# Tuning a minibinder against terminase

One lysine stands apart in this site on the terminase from Collinsella: it lies in a loop, while the residues around it belong to helices. An 81-residue minibinder faces this surface with its first and third helices.

Target sequence: MVPKSRQTESVSTEYLRQARIVWRELISIAKKLPKSRAFTETQYICRAGYDLMQAAAEADGIYVMTVEESAQRLALLNDAYGRLCLIGMFIDAWLDDMPQVIYTEQDAGGAEVGVSKPFVKMSRLESLAGTVSTAMKVTKGAIKAERMRLKSFDSKSDASLVSPE

Starting binder sequence: SAQEEADDFIDALLPEFRQRFKALLAAGEITEEVVSASKAEFRSRLEDAGLSDENIEKGEEVHGEMIRVHVFRSRDQQARR

Modelled complex:
Amino acid sequence: MVPKSRQTESVSTEYLRQARIVWRELISIAKKLPKSRAFTETQYICRAGYDLMQAAAEADGIYVMTVEESAQRLALLNDAYGRLCLIGMFIDAWLDDMPQVIYTEQDAGGAEVGVSKPFVKMSRLESLAGTVSTAMKVTKGAIKAERMRLKSFDSKSDASLVSPE
Amino acid sequence: SAQEEADDFIDALLPEFRQRFKALLAAGEITEEVVSASKAEFRSRLEDAGLSDENIEKGEEVHGEMIRVHVFRSRDQQARR
């Protein structure tokens, strides 16, 4: 565990927490997509989720002491935001054209009948879309804060952030 | 079961409200009054179907999330222009 104050109570740690929530739910939902999509959108969506987590985790791992570190963290946060936008677009596409899963049931006469059902409940997708929107807002807040910090390295107020130790 | 029927009713109702809201948003006709009317209509449809207070609240939460997402996305797209 990391006892640093930045890890326990800051806007910068909230974007990682939200990214994890999005990633976990996205992967859980993607596993339920019909097999016909496994080598197309499922793989791409799962990659987007992992890329989101990677960018967010790497951004959180930077302890900013220099302008170069601030710029690096800002680039990673922007990358995480882009992945959230992409994930949101996939969810919107599912909400507009719900993927179906077909399974076999037997009718009263014993004949096999294909039954088509949504791969997940629509309400679950709406909830995930809401989580993505929240993650986007939080990540935008972290980007704004980091952009302000990056700008402050160009002014006298930077001297107050530098520890002699 | 009654719970499954409530969940299915909410899920069946959402696409209608989603498409109508998206159309209004695209036309630039979303106002506080329009949002309030849409929420009232959604609630009324759940009440008319006989859903419990708990299930009405569940449906309202999901519908509110749908509204929030589309408003946010629309504003984000405009900011990028």

Every structure here is predicted, and every binding outcome is computed from those structures rather than measured. Each variant is made from the best design so far, called the baseline, and compared with it. Mutations are always in the binder.

## Met66Leu

The predicted binding outlook for Met66Leu is strongly positive. On helix 3, both methionine and leucine rest against the target's Glu126. Leucine is less flexible and may cost less to hold in place, but the contacts do not explain so large a gain: the binder's Arg18, Arg73 and Asp76 each even lose a hydrogen bond. Leu66 joins the baseline.

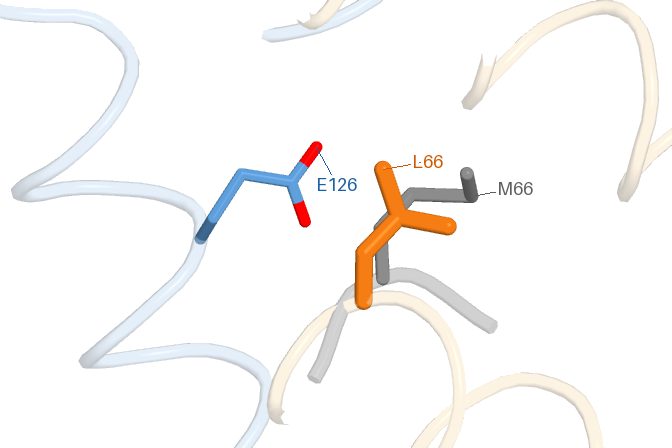
Met66Leu beside the target's Glu126, with the old side chain in gray, the new one in orange and the target in blue. These views use one predicted model apiece and draw its polar contacts as dashes; the text goes by what most predictions agree on, which may be fewer bonds.

## Glu65Gln and Phe72Asn

In a word, the prediction for Glu65Gln with Phe72Asn is better. Both lie on helix 3. Gln65 keeps glutamate's contact with the target's Gly130 and also reaches Ser127. Position 72 trades packing against the target's Met136 and Lys137 for a hydrogen bond to Ser133, while the binder's Arg68 loses its bond to the Gly130 backbone.

Neutral amides may suit this stretch of small and polar residues, though neither mutation can be credited alone. Both are carried forward.

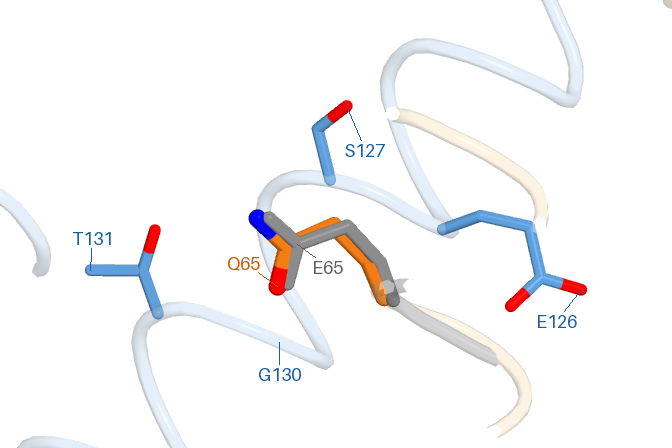
Glu65Gln with the target's Glu126, Ser127, Gly130 and Thr131.

## Arg18Gly

With Arg18Gly in place, the target is predicted to be engaged far less well than by the baseline. Arg18, on helix 1, forms salt bridges with the target's Asp92 and Asp96 and leans against Leu95. Glycine has no side chain to do either job and tends to loosen helices, both plausible reasons for the drop. The variant cannot be placed reliably on the target.

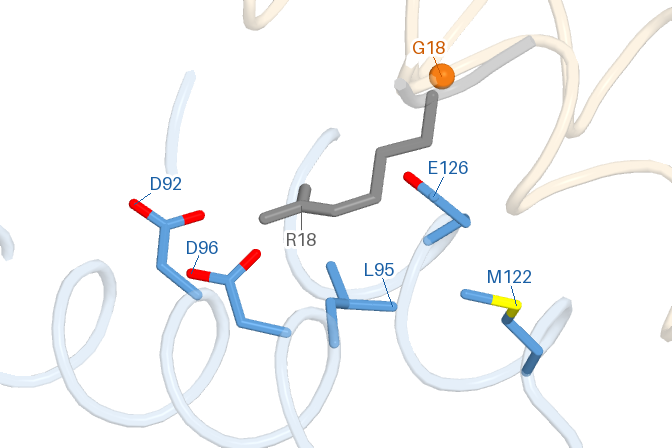
Arg18Gly laid onto the baseline's pose, near the target's Asp92, Leu95 and Asp96.

## Asp11Leu and Arg18Met

For Asp11Leu with Arg18Met, the computed binding verdict is very unfavorable. Asp11, also on helix 1, nestles against the target's Lys121 and Met122 and hydrogen-bonds to the Ser123 side chain and the backbone of Met122 and Ser123. Leucine cannot supply those bonds, and methionine lacks the charge behind Arg18's salt bridges. No dependable binding arrangement emerges, and this variant cannot show how much each mutation costs.

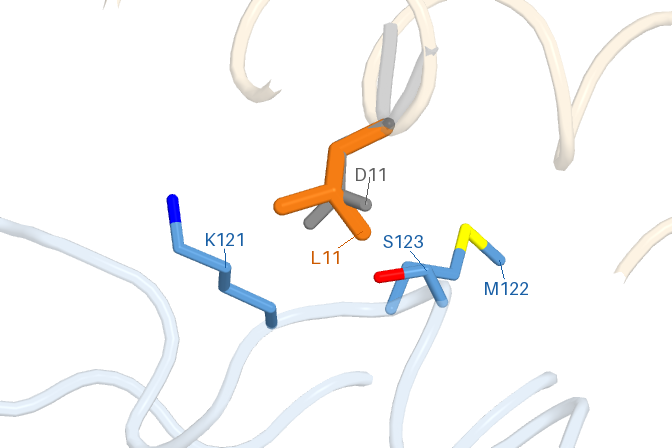
Asp11Leu laid onto the baseline's pose, with the target's Lys121, Met122 and Ser123.

## Pro15Asp

Built from the baseline, the Pro15Asp variant is predicted to be much the weaker binder. This helix 1 position touches the target's Met122 both before and after. Nearby, however, the binder's Arg18 gives up its salt bridge to the target's Asp92 and forms one with Glu126. A negative charge one turn from the arginine may redirect it, and may itself be unwelcome so near the target's acidic residues.

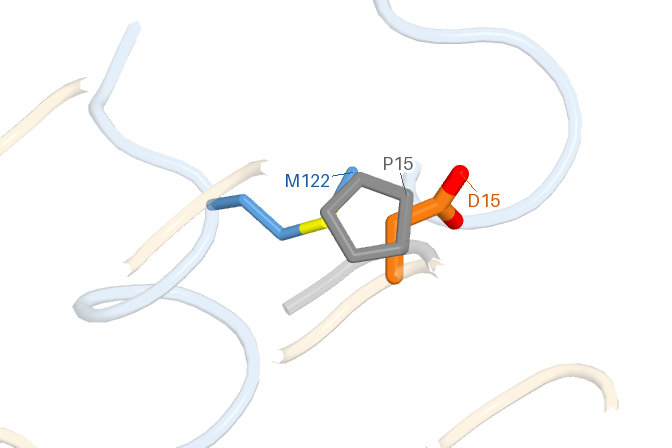
Pro15Asp next to the target's Met122.

## Val69Ser

The modelled binding outlook for Val69Ser is strongly negative. Valine on helix 3 sits against the target's Ala129, whereas serine only grazes Ala129 and Ser133. The binder's Arg68 also loses its hydrogen bond to the target's Thr134, although Arg18 gains contact with Met122. Serine is probably too small and polar to cover the alanine's methyl group as valine does.

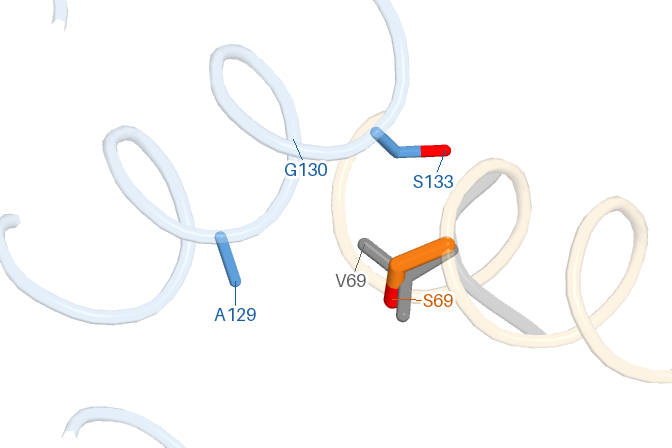
Val69Ser facing the target's Ala129, Gly130 and Ser133.

## Val62Gln

Summed up briefly, the prediction for Val62Gln is far worse. Val62, on helix 3, fits against the target's Ser123 and Glu126. With glutamine there, the binder's placement is too uncertain for new contacts to be read. One possibility is that a longer, polar side chain does not fit a space that suits compact valine.

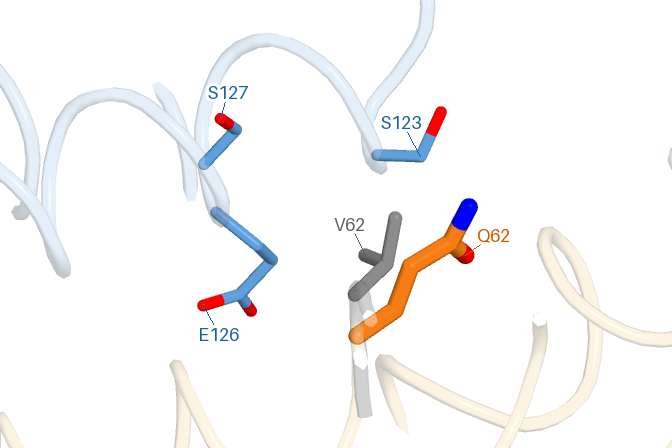
Val62Gln with the target's Ser123, Glu126 and Ser127.

## Asn72Leu and Arg73Tyr

With Asn72Leu and Arg73Tyr in place, modelled engagement of the target falls far below the baseline's. On helix 3, Asn72 hydrogen-bonds to the target's Ser133, and Arg73 forms a salt bridge with Asp92. Leucine cannot make the first interaction, nor tyrosine the second, and the variant yields no trustworthy complex. Either loss, or both, could be responsible.

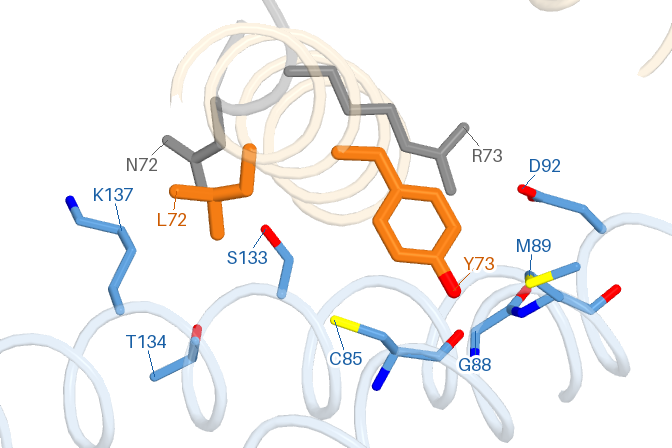
Asn72Leu and Arg73Tyr laid onto the baseline's pose, among target residues including Gly88, Asp92, Ser133 and Lys137.

## Arg73Tyr

Looking at Arg73Tyr alone, the predicted binding verdict is very unfavorable. Tyrosine still reaches the target's Asp92, touching it and donating a hydrogen bond, but the salt bridge is gone. The binder's Gln65 also loses contact with the target's Ser127. This mutation therefore causes a large drop even without Asn72Leu, which suggests that a neutral hydrogen bond is a poor substitute for charge pairing here.

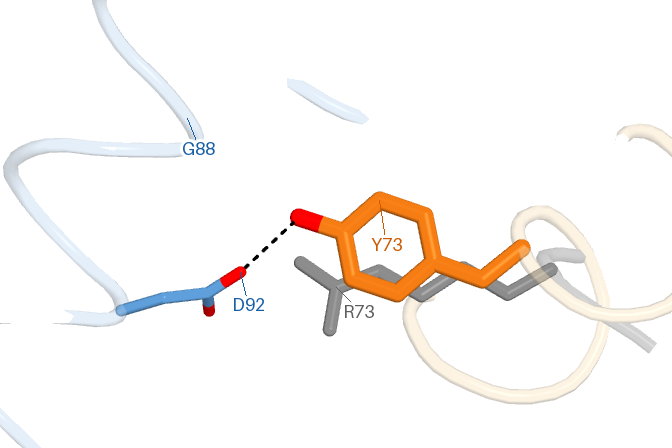
Arg73Tyr beside the target's Gly88 and Asp92.

## Arg68Leu

Made from the baseline, the Arg68Leu variant is expected to be the stronger binder. Arginine on helix 3 hydrogen-bonds to the target's Thr134, while leucine merely brushes Gly130, Ser133 and Thr134, so the contacts alone do not account for the gain. Perhaps that bond scarcely repays the cost of restraining a long, charged side chain and drawing it partly out of water. Leu68 is carried forward.

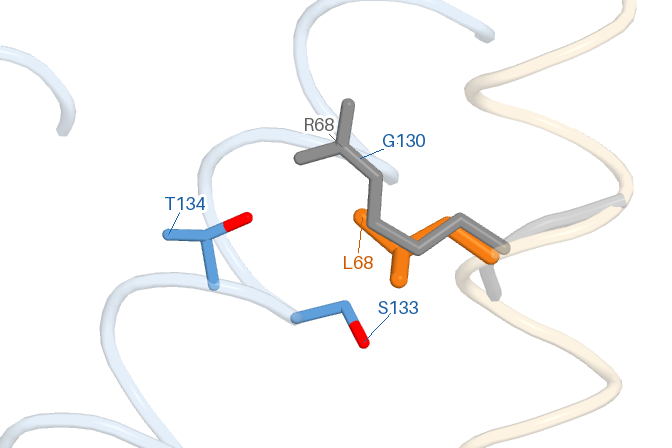
Arg68Leu near the target's Gly130, Ser133 and Thr134.

## Pro15Arg

The computed binding outlook for Pro15Arg is negative. Arginine preserves proline's contact with the target's Met122, but other helix 1 contacts shift. The binder's Asp7 replaces Asp8 as the partner of the target's Lys121, and Asp11 loses its packing against Lys121 and its bond to the Ser123 side chain. Since replacements of both charges fare poorly, proline's compact shape or its effect on the helix may be what matters.

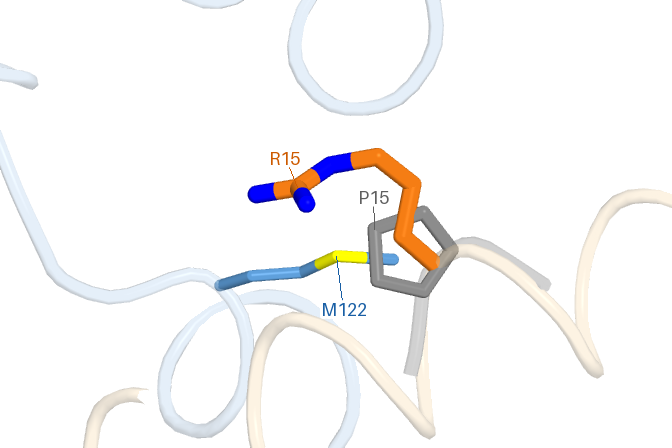
Pro15Arg alongside the target's Met122.

## Asp8Glu

In a word, the prediction for Asp8Glu is neutral. Aspartate on helix 1 forms a salt bridge with the target's loop residue Lys121, whereas the longer glutamate finds no lasting partner. The bridge apparently contributes little, as is common for charge pairs that water can easily reach. The baseline keeps Asp8.

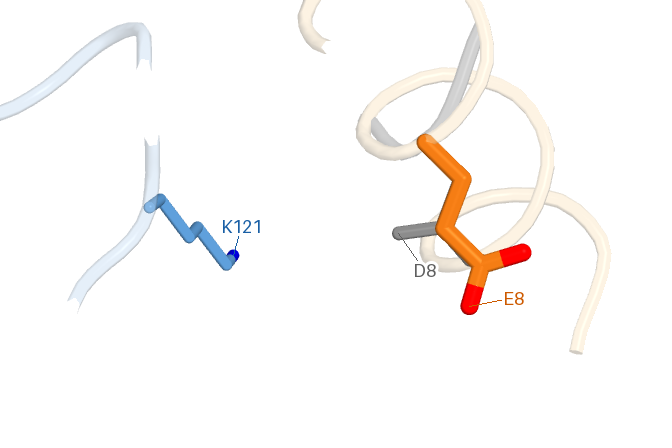
Asp8Glu with the target's Lys121.

## Asp11Leu

With only Asp11Leu in place, the target is expected to be engaged far more weakly than by the baseline. Leucine cannot accept aspartate's hydrogen bonds from the target's Met122 and Ser123, and the binder has no convincing placement even with Arg18 intact. Those target residues lie at the start of a helix, where backbone NH groups typically lack partners, so a short carboxylate is probably well matched to them.

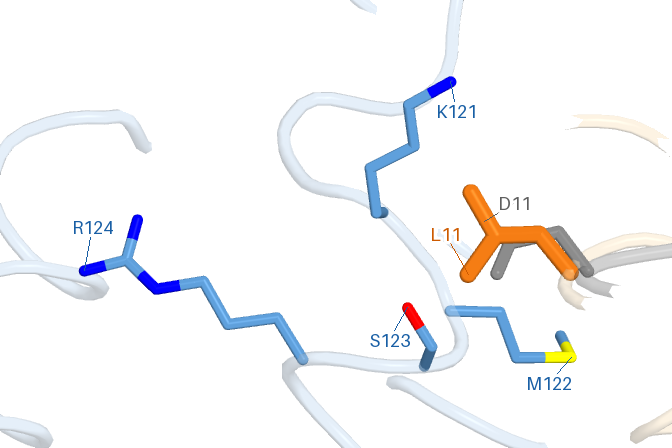
Asp11Leu laid onto the baseline's pose, beside the target's Lys121, Met122, Ser123 and Arg124.

## Pro15Arg and Gln65Lys

For Pro15Arg with Gln65Lys, the modelled binding verdict is unfavorable. Arg15 again touches the target's Met122, while Lys65 retains glutamine's contact with Ser127 but loses Gly130. The binder's Arg18 gains packing against the target's Met122 and a salt bridge to Glu126, a reminder that added contacts need not mean a better design. Pro15Arg is unfavorable alone, so Lys65 offers no rescue, though its own effect is unclear.

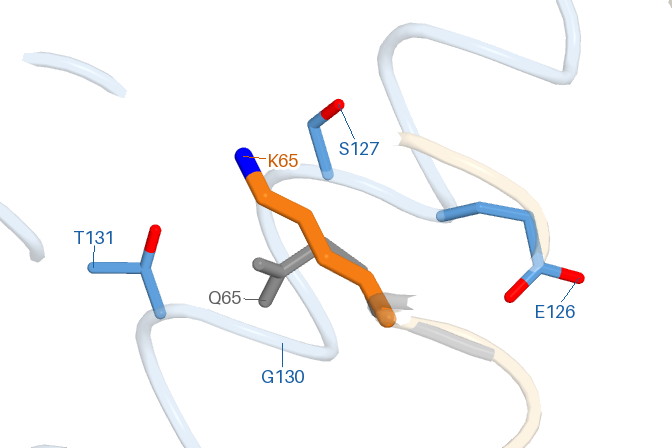
Gln65Lys facing the target's Glu126, Ser127, Gly130 and Thr131.

## Arg18Gly on the Leu68 baseline

Built from the baseline that now carries Leu68, the Arg18Gly variant is predicted to be by far the weaker binder. The side chain that links to the target's Asp92, Asp96 and Leu95 is removed, and the modelled complex is again unreliable. The gain on helix 3 does not appear to make this arginine dispensable.

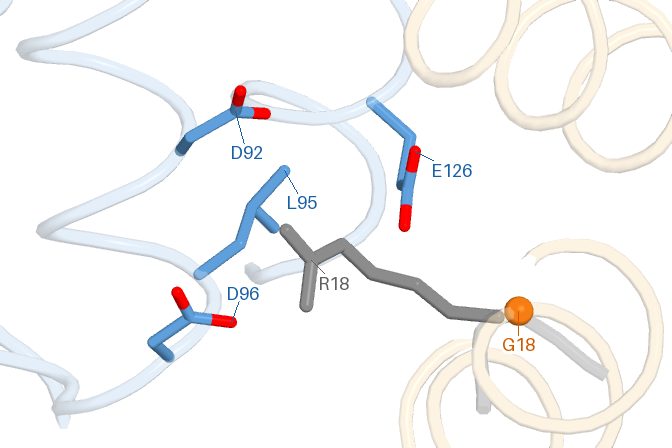
Arg18Gly laid onto the baseline's pose, with the target's Asp92, Leu95, Asp96 and Glu126.

## Asp11Tyr and Arg75Gln

The predicted binding outlook for Asp11Tyr with Arg75Gln is strongly negative. Arg75, on helix 3, lies near the target's Lys137, so glutamine could ease a repulsion between positive charges. Tyrosine, however, puts a bulky ring where aspartate bonds to the target's Met122 and Ser123, and the variant's position on the target is unresolved. Given the Asp11Leu result, position 11 is the likelier cause, but neither mutation is tested alone.

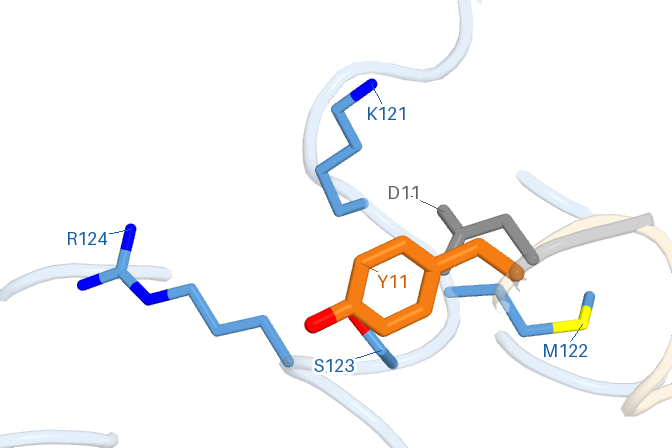
Asp11Tyr laid onto the baseline's pose, near the target's Lys121, Met122, Ser123 and Arg124.

## Arg18Asn

Put briefly, the prediction for Arg18Asn is far worse. Asparagine is polar, but it is short and uncharged and cannot reproduce arginine's salt bridges to the target's Asp92 and Asp96. No reliable binding geometry is found. Glycine, methionine and asparagine all lack a positive charge, which points to charge, probably along with reach, as the requirement here.

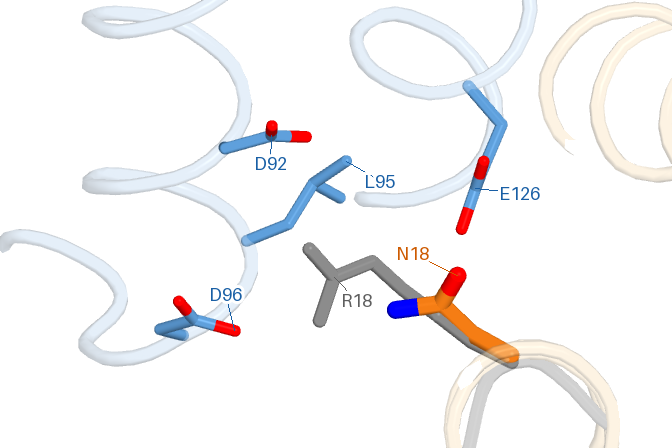
Arg18Asn laid onto the baseline's pose, facing the target's Asp92, Leu95, Asp96 and Glu126.

## What this target wants from a binder

The best design carries Met66Leu, Glu65Gln, Phe72Asn and Arg68Leu, all on helix 3. It is predicted to bind far better than the starting design, and its interface is modelled with confidence.

Final binder sequence: SAQEEADDFIDALLPEFRQRFKALLAAGEITEEVVSASKAEFRSRLEDAGLSDENIEKGEEVHGQLILVHVNRSRDQQARR

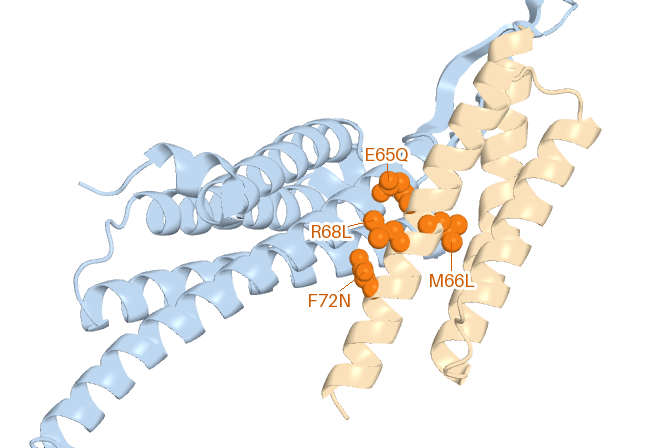
The whole final complex, with the target in pale blue, the binder in pale orange and the side chains that differ from the start as orange spheres.

The predictions favor a binder anchored by three charged residues. Arg18 and Arg73 bring long, positive side chains to the target's acidic patch, both reaching Asp92 and Arg18 also reaching Asp96. The binder's Asp11 offers a short hydrogen-bond acceptor to the target's Met122 and Ser123.

Around these anchors, the predictions favor modestly sized nonpolar residues: the binder's Pro15 against the target's Met122, Val62 against Ser123 and Glu126, Leu66 against Glu126, and Val69 against Ala129. They also prefer leucine to arginine at binder position 68 and, as a pair, the amides Gln65 and Asn72. Position 8 accepts either acidic residue.

The changes they disfavor are neutralizing either anchor arginine, putting a bulky, uncharged residue at position 11, adding a charge at 15, and making 62 or 69 polar.